The target is a bacterial gamma carbonic anhydrase family protein.

Target sequence: MAMTIHAFDGFSPAIHPEAFVHPDATVIGHVAIGARSSIWPAAVLRGDMHSRIIIGDDTSVQDGSVVHLTEDLSEAVVGHRCTVGHRVILHGCTVEDECLIGMGAIILDNARIGTGSLVGAGALVTGGTIIPPHSLVVGSPAKVLRPVSTKERALIDKGWANYVATSRRYLDELQRIAASHRAP

Starting binder: SKNELSEEQSENTVDGFRQLVKEGDKELLEDALAEVKRVLKDNPDNERLKEVKREIEEKLAELS

In silico complex, binder last:
Amino acid sequence: MAMTIHAFDGFSPAIHPEAFVHPDATVIGHVAIGARSSIWPAAVLRGDMHSRIIIGDDTSVQDGSVVHLTEDLSEAVVGHRCTVGHRVILHGCTVEDECLIGMGAIILDNARIGTGSLVGAGALVTGGTIIPPHSLVVGSPAKVLRPVSTKERALIDKGWANYVATSRRYLDELQRIAASHRAP
Amino acid sequence: SKNELSEEQSENTVDGFRQLVKEGDKELLEDALAEVKRVLKDNPDNERLKEVKREIEEKLAELS
Repeated sequence: MAMTIHAFDGFSPAIHPEAFVHPDATVIGHVAIGARSSIWPAAVLRGDMHSRIIIGDDTSVQDGSVVHLTEDLSEAVVGHRCTVGHRVILHGCTVEDECLIGMGAIILDNARIGTGSLVGAGALVTGGTIIPPHSLVVGSPAKVLRPVSTKERALIDKGWANYVATSRRYLDELQRIAASHRAP
Repeated sequence: SKNELSEEQSENTVDGFRQLVKEGDKELLEDALAEVKRVLKDNPDNERLKEVKREIEEKLAELS
């Protein structure tokens, strides 16, 4: 089926022209995706409710990750320059700007991840918990371990920048393939 | 309201800020102070948050 991006219940995805949504990603309904952001294979953004799913600019939602929410309880917001790693579950939470969400993490309704934070792989951030800015957060249930180090801040910065660059390469490659199929 | 923290959510939140008080530098704690003030707008009667706000302010004064 070619309908991996589609409307539901009167809401259509609003995807910035500079965003990259891989053909194998799924984006449904009440979803906004900002400039130079990227949605990777098997990721699912399911906005089948009145509340929105918002992805900012320069942000990646990587392979197999799921973003959903609970109607009348929460919205799902990911800010600018974030990395949402592989197989992350974001359910009704807010991820502020410049965060790195490690692969396999789960962040529940109304939790908030403060700007510049790093959530460790496999961490479980329980609902409603407010994580302060610049925090390294690990474990299940997750706890703030310490401030993010200089090396970890560099990892966060490189992470989003790398995905902005990589998504551009994917767009160029897919356009090149499409052009070769149209050639006489 | 949906923005008010439960007892457990307050405890989890405050514990996080306290870790930053232990180990944060001045710039980090200035950002942490701004965030706890933001949370207090939605939780004006939360004594645990007020307490950690004071702890951050005291640490910043020491670092000045």

All structures and binding outcomes here come from computation, and none has been measured.

## Candidate 1

The first candidate is Leu5Glu + Arg38Trp. Binder Leu5 rests on target Ile130, while Arg38, in helix 2, forms a salt bridge with target Glu96 near the like-charged Arg112. It ranks far below the starting design, which remains the parent. No reliable bound arrangement emerges. Putting a charge against Ile130 and removing the salt bridge are both plausible costs.

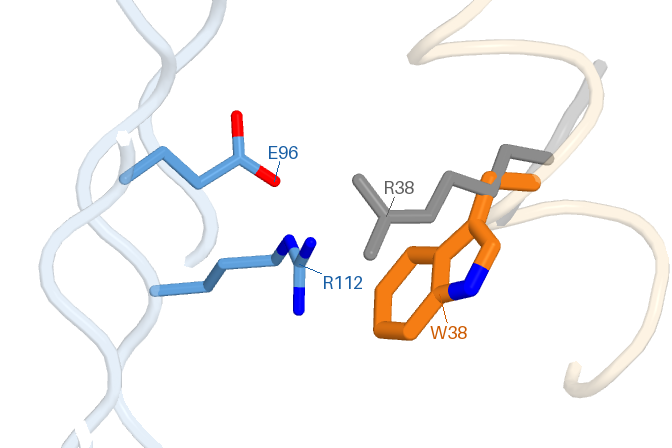
Arg38Trp near target Glu96 and Arg112, with the old side chain gray, the new one orange and target residues blue. These views use one predicted model apiece and draw its polar contacts as dashes; a bond that most other predictions lack is treated as absent in the text.

## Candidate 2

Leu20Asn + Gly24Pro changes a helix 1 leucine lying against target Pro132 and Pro147, and a loop glycine that grazes Pro147. The modelled interaction gets much weaker, and the binder cannot be placed with confidence. Asparagine is probably a poor partner for nonpolar proline rings, though Pro24 could also strain the binder's turn.

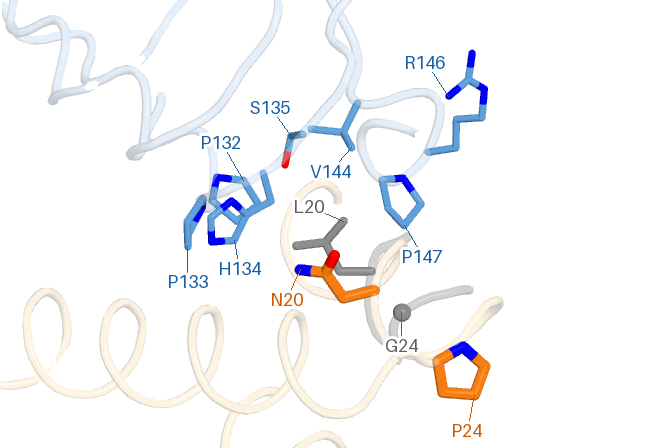
Leu20Asn + Gly24Pro, overlaid on the parent's pose, near target Pro132 and Pro147.

## Candidate 3

In Asn12Asp + Gln19Met, the asparagine only brushes target Thr126, Thr129 and Lys143. The glutamine lies on target Val144 and hydrogen-bonds to the Leu145 backbone. The pair is predicted to be very harmful. Asp12 gains a salt bridge to Lys143, and Met19 contacts Val144 and Leu145 without the hydrogen bond. Such an exposed ion pair may repay little, but the contacts do not explain so large a drop.

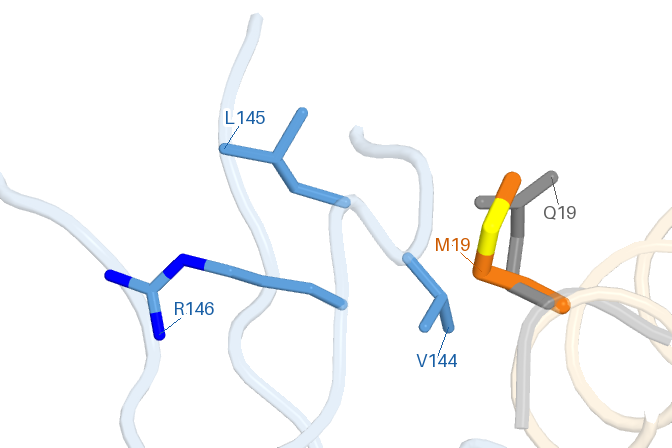
Gln19Met beside target Val144, Leu145 and Arg146.

## Candidate 4

Gly16Ala + Leu20Phe + Glu35Trp + Arg38Met involves both interface helices. Gly16 sits close to target Pro132 and Val144, Leu20 meets Pro132 and Pro147, Glu35 leans on Pro133, and Arg38 pairs with Glu96. The candidate scores far below the parent, with no dependable docking. Added bulk may hold the helices off the target, though no single replacement can be blamed.

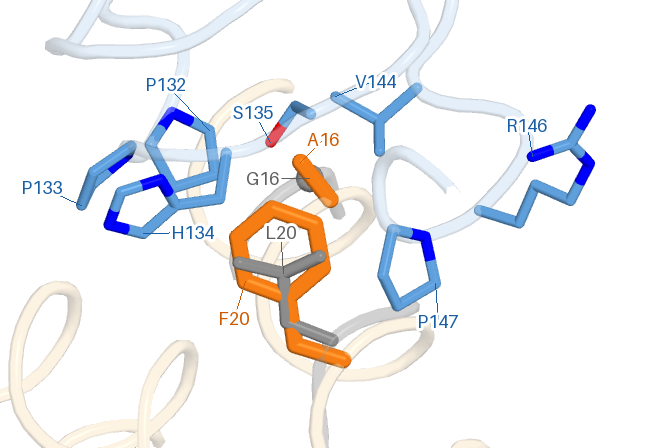
Leu20Phe and Gly16Ala, overlaid on the parent's pose, near target Pro132, Val144 and Pro147.

## Candidate 5

Phe17Met + Glu23Asp alters two helix 1 residues that lie on target prolines, Pro132 and Pro147 respectively. This ranks much lower. Both new side chains keep their partners, so the contacts offer no explanation. Possibly the binder needs the phenylalanine's particular shape, or aspartate, a poorer helix former, loosens the end of the helix.

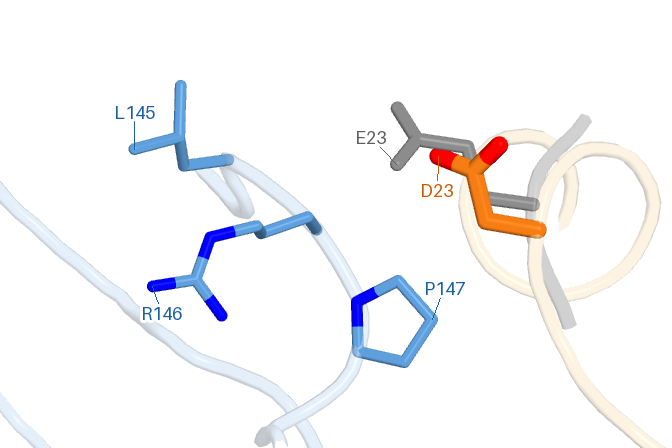
Glu23Asp beside target Leu145, Arg146 and Pro147.

## Candidate 6

Next is Glu35Ala + Val39Leu in helix 2, where the glutamate touches target Pro133 and the valine touches Ile130. The modelled interaction gets weaker. Those contacts survive, but binder Gln9 and Thr13 lose their hydrogen bonds to the backbone of target Gly127 and Ile130. Reshaping helix 2 seems to disturb how helix 1 is seated.

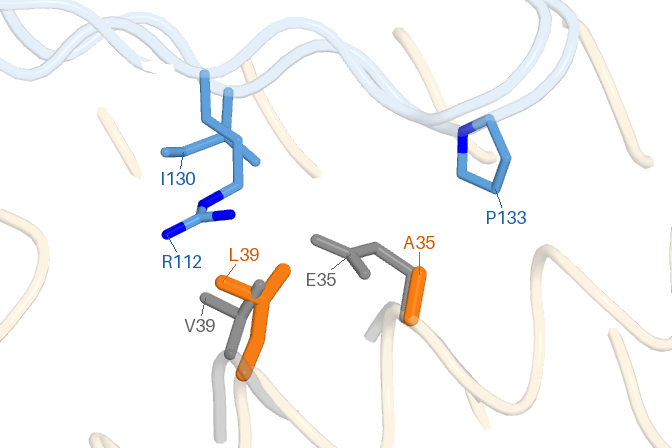
Glu35Ala + Val39Leu near target Arg112, Ile130 and Pro133.

## Candidate 7

Of the residues changed in Glu4Lys + Ala32Asn + Arg48Met + Leu60Ile, only Ala32 in helix 2 reaches the target, just skimming Pro133. Glu4 in the opening loop, and Arg48 and Leu60 in helix 3, have no lasting contact. The set ranks higher and becomes the parent.

Asn32 lightly touches target Pro132 and Pro133, and the other three still stay clear. Unchanged binder residues gain packing: Asn12 on target Thr129, Gln19 on Leu145 and Leu20 on Val144. Helix 1 apparently settles closer, an indirect effect that cannot be assigned to one replacement.

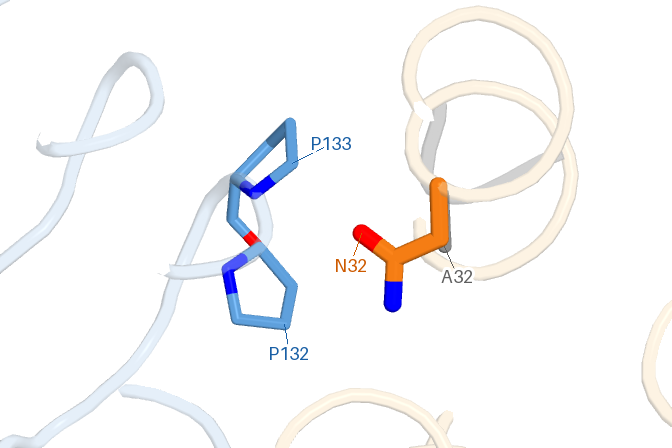
Ala32Asn beside target Pro132 and Pro133.

## Candidate 8

Gln19Ile + Leu28Val replaces the glutamine that covers target Val144 and Leu145 and bonds to the latter's backbone, plus the leucine spanning target His134 and Pro147. It is predicted to be harmless, ranking about level, and the parent stays.

Ile19 keeps only Val144, and Val28 only His134. Binder Asn12 and Leu20 lose their recent gains, while Asp31 picks up target Pro133. The hydrogen bond from position 19 thus looks dispensable here, so its loss alone is unlikely to explain candidate 3.

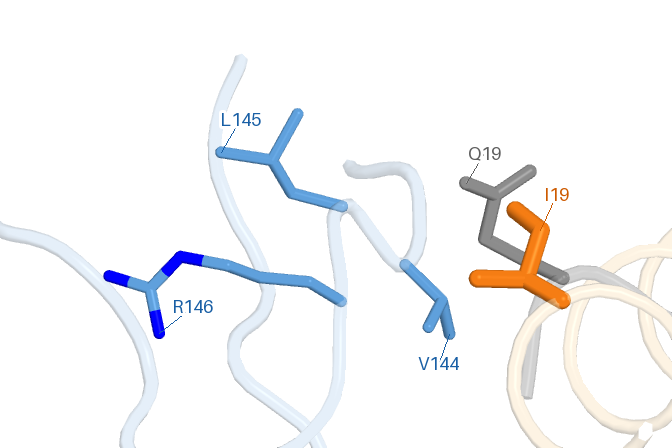
Gln19Ile beside target Val144, Leu145 and Arg146.

## Candidate 9

In Lys2Ile + Leu5Ile + Phe17Arg + Asp31Val, Lys2 grazes target Leu73 and Asn110, Leu5 rests on Ile130, Phe17 covers Pro132, and Asp31 both contacts and hydrogen-bonds to His134. The result scores far below the parent, and the binding position becomes uncertain. Arginine brings charge to a nonpolar patch and valine cannot make the histidine hydrogen bond; either could contribute.

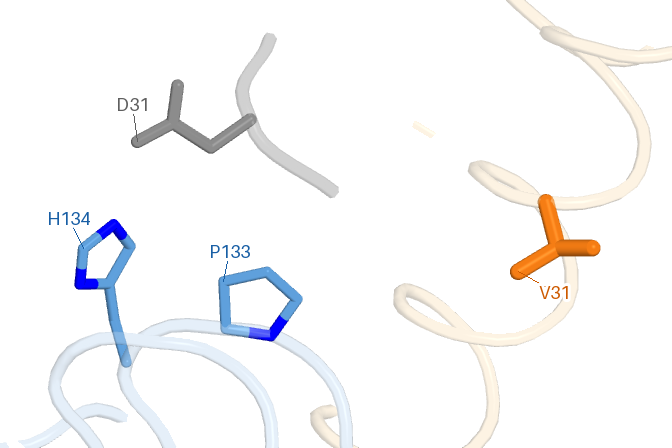
Asp31Val, overlaid on the parent's pose, near target Pro133 and His134.

## Candidate 10

With Lys2Pro + Leu20Met, the lysine starts at the fringe of target Leu73 and Asn110, and the leucine sits among Pro132, Val144, Arg146 and Pro147. The modelled interaction gets stronger, and this is the new parent.

Pro2 remains peripheral. Met20 gives up Arg146, keeps the other partners and reaches target His134 and Ser135, while binder Asn32 now hydrogen-bonds to the Pro133 backbone. Flexible, unbranched methionine probably fits this hollow more closely than leucine, although Pro2 may share the credit.

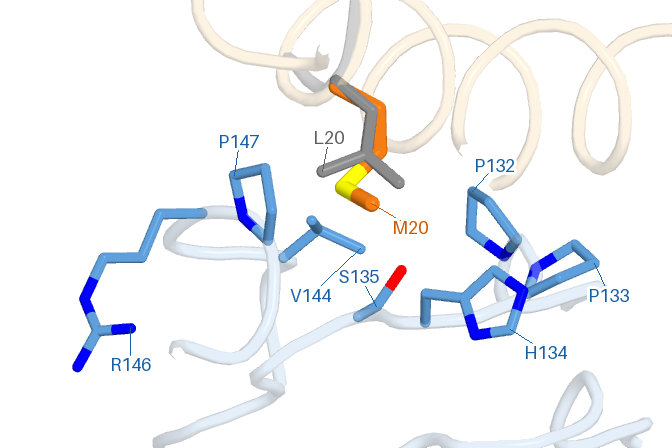
Leu20Met among target Pro132, His134, Ser135, Val144, Arg146 and Pro147.

## Candidate 11

Gln9Ser + Gly16Ile changes the glutamine that bonds to the target Gly127 backbone and lies over Gly128, and the glycine facing Pro132 and Val144. It ranks far lower, without a trustworthy bound model. Serine is probably too short to keep the bond, and isoleucine may need room that position 16 lacks, as alanine may have in candidate 4.

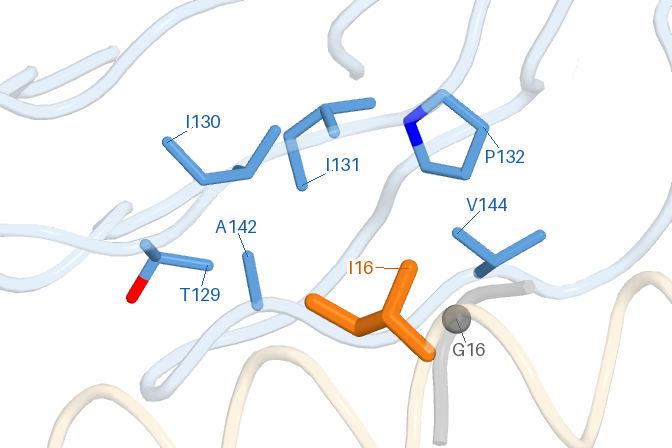
Gly16Ile near target Ile130, Pro132 and Val144.

## Candidate 12

In Glu23Leu + Arg38Asp, Glu23 touches target Pro147, while Arg38 has no persistent partner in the current parent. These replacements are predicted to be harmful.

Leu23 extends to target Arg146 and Asp38 forms a salt bridge with Arg112. However, binder Glu35 now sits near target Glu96, and Gln19 loses its packing on Leu145. Repulsion between the acids may offset the new ion pair.

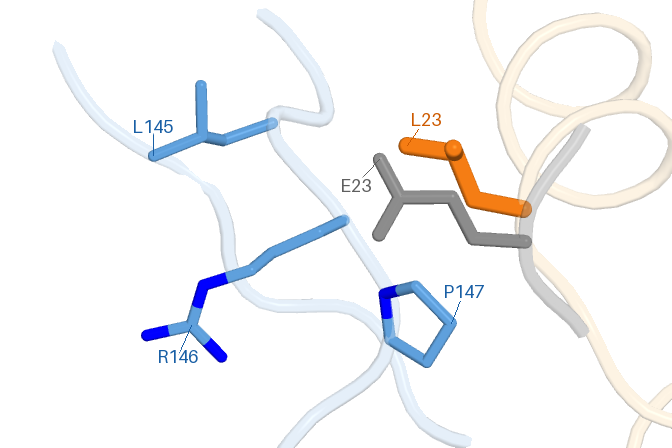
Glu23Leu beside target Leu145, Arg146 and Pro147.

## Candidate 13

Gly16Asp + Leu28Tyr concerns the glycine near target Pro132 and Val144 and the leucine on His134 and Pro147. The modelled interaction gets much weaker.

The binder shifts, leaving Asp16 without a stable partner and Tyr28 just grazing target Met103. Binder Gln9 comes off Gly128, and Thr13 loses both its packing and its hydrogen bond at Ile130. Crowding at position 16 would fit every replacement tried there, though tyrosine might also displace the binder.

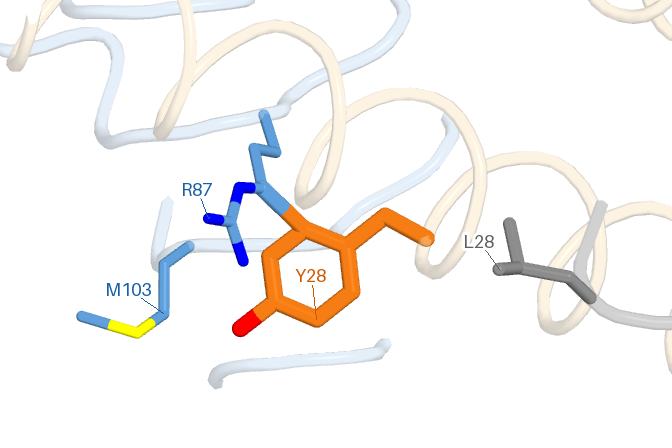
Leu28Tyr near target Arg87 and Met103, with the earlier binder overlaid on the candidate's pose.

## Candidate 14

Phe17Trp + Glu35Leu replaces the ring on target Pro132 and the glutamate lying across Ile130 and Pro133. It scores far below the parent. Trp17 still meets Pro132, Leu35 trades Ile130 for Arg112, and binder Gln19 stops packing against Leu145. Tryptophan may fit poorly, and leucine cannot complement the nearby arginine's charge, but these modest contact changes only partly account for the fall.

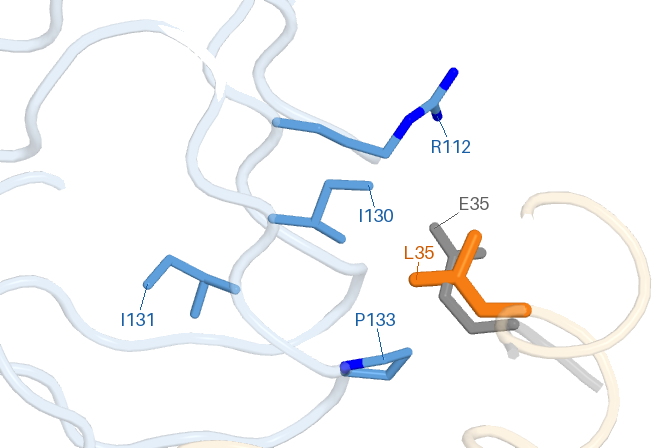
Glu35Leu near target Arg112, Ile130 and Pro133.

## Candidate 15

For Pro2Ala + Gln9Ile, the proline lightly touches target Leu73 and Asn110, and the glutamine engages Gly127 and Gly128. The candidate ranks lower. Ala2 has no consistent contact, and Ile9 merely skims target Ile130. Losing the Gly127 hydrogen bond is the likelier cause, consistent with the serine in candidate 11.

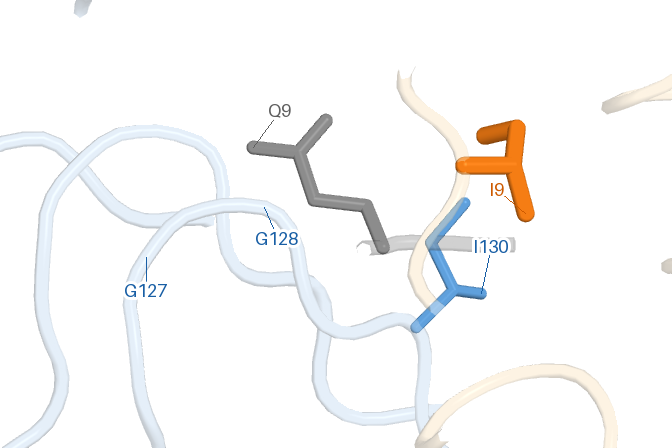
Gln9Ile near target Gly127, Gly128 and Ile130.

## Candidate 16

Leu5His + Gln19Lys changes the leucine on target Ile130 and the glutamine along Val144 and Leu145. The pair is predicted to be very harmful, and no convincing complex is found. Histidine may cover Ile130 poorly, and lysine would add positive charge to a strand already carrying target Lys143 and Arg146.

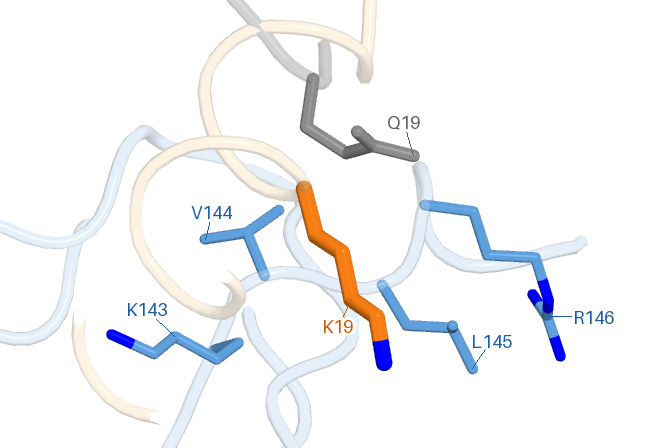
Gln19Lys, overlaid on the parent's pose, near target Lys143, Val144, Leu145 and Arg146.

## What the predictions favor

The best design is candidate 10, which ranks above the start and has a confidently modelled interface. It carries Lys2Pro + Glu4Lys + Leu20Met + Ala32Asn + Arg48Met + Leu60Ile.

Final binder: SPNKLSEEQSENTVDGFRQMVKEGDKELLEDNLAEVKRVLKDNPDNEMLKEVKREIEEKIAELS

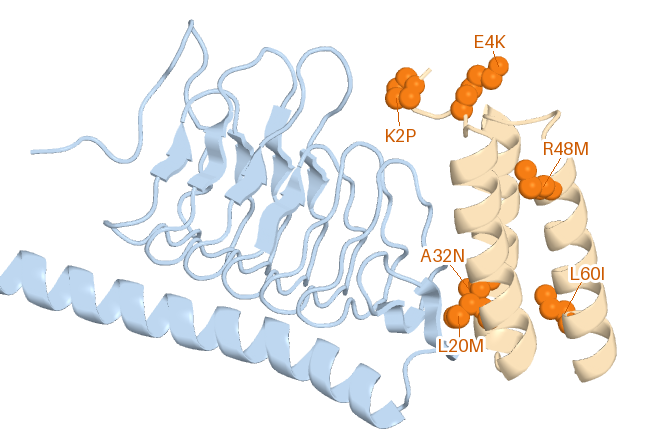
The final complex, with the target pale blue, the binder pale orange and side chains that differ from the start as orange spheres.

The predictions favor two helices fitted closely over the target's Gly127–His134 loop and Val144–Pro147 strand. Nonpolar binder residues carry much of the packing: Leu5 and Val39 on target Ile130, Phe17 on Pro132, a flexible Met20 between loop and strand, and Leu28 on His134 and Pro147. The hydrocarbon portions of binder Glu23 and Glu35 also cover target prolines.

Around these, the models favor polar side chains that reach exposed hydrogen-bonding groups. Binder Gln9, Thr13 and Asn32 bond to the backbone of target Gly127, Ile130 and Pro133 respectively, and Asp31 bonds to His134. Binder Gln19 bonds to the Leu145 backbone, though isoleucine there is tolerated alongside Val28.

Since replacements were always combined, the cautions for individual positions are inferences. On the binder, the predictions argue against any side chain at position 16, polar or charged residues at 5, asparagine or a bulky ring at 20, and giving up Gln9, Phe17 or Glu35. Both candidates that add a salt bridge rank lower, so close packing and backbone hydrogen bonds appear to serve this target better than extra charge pairs.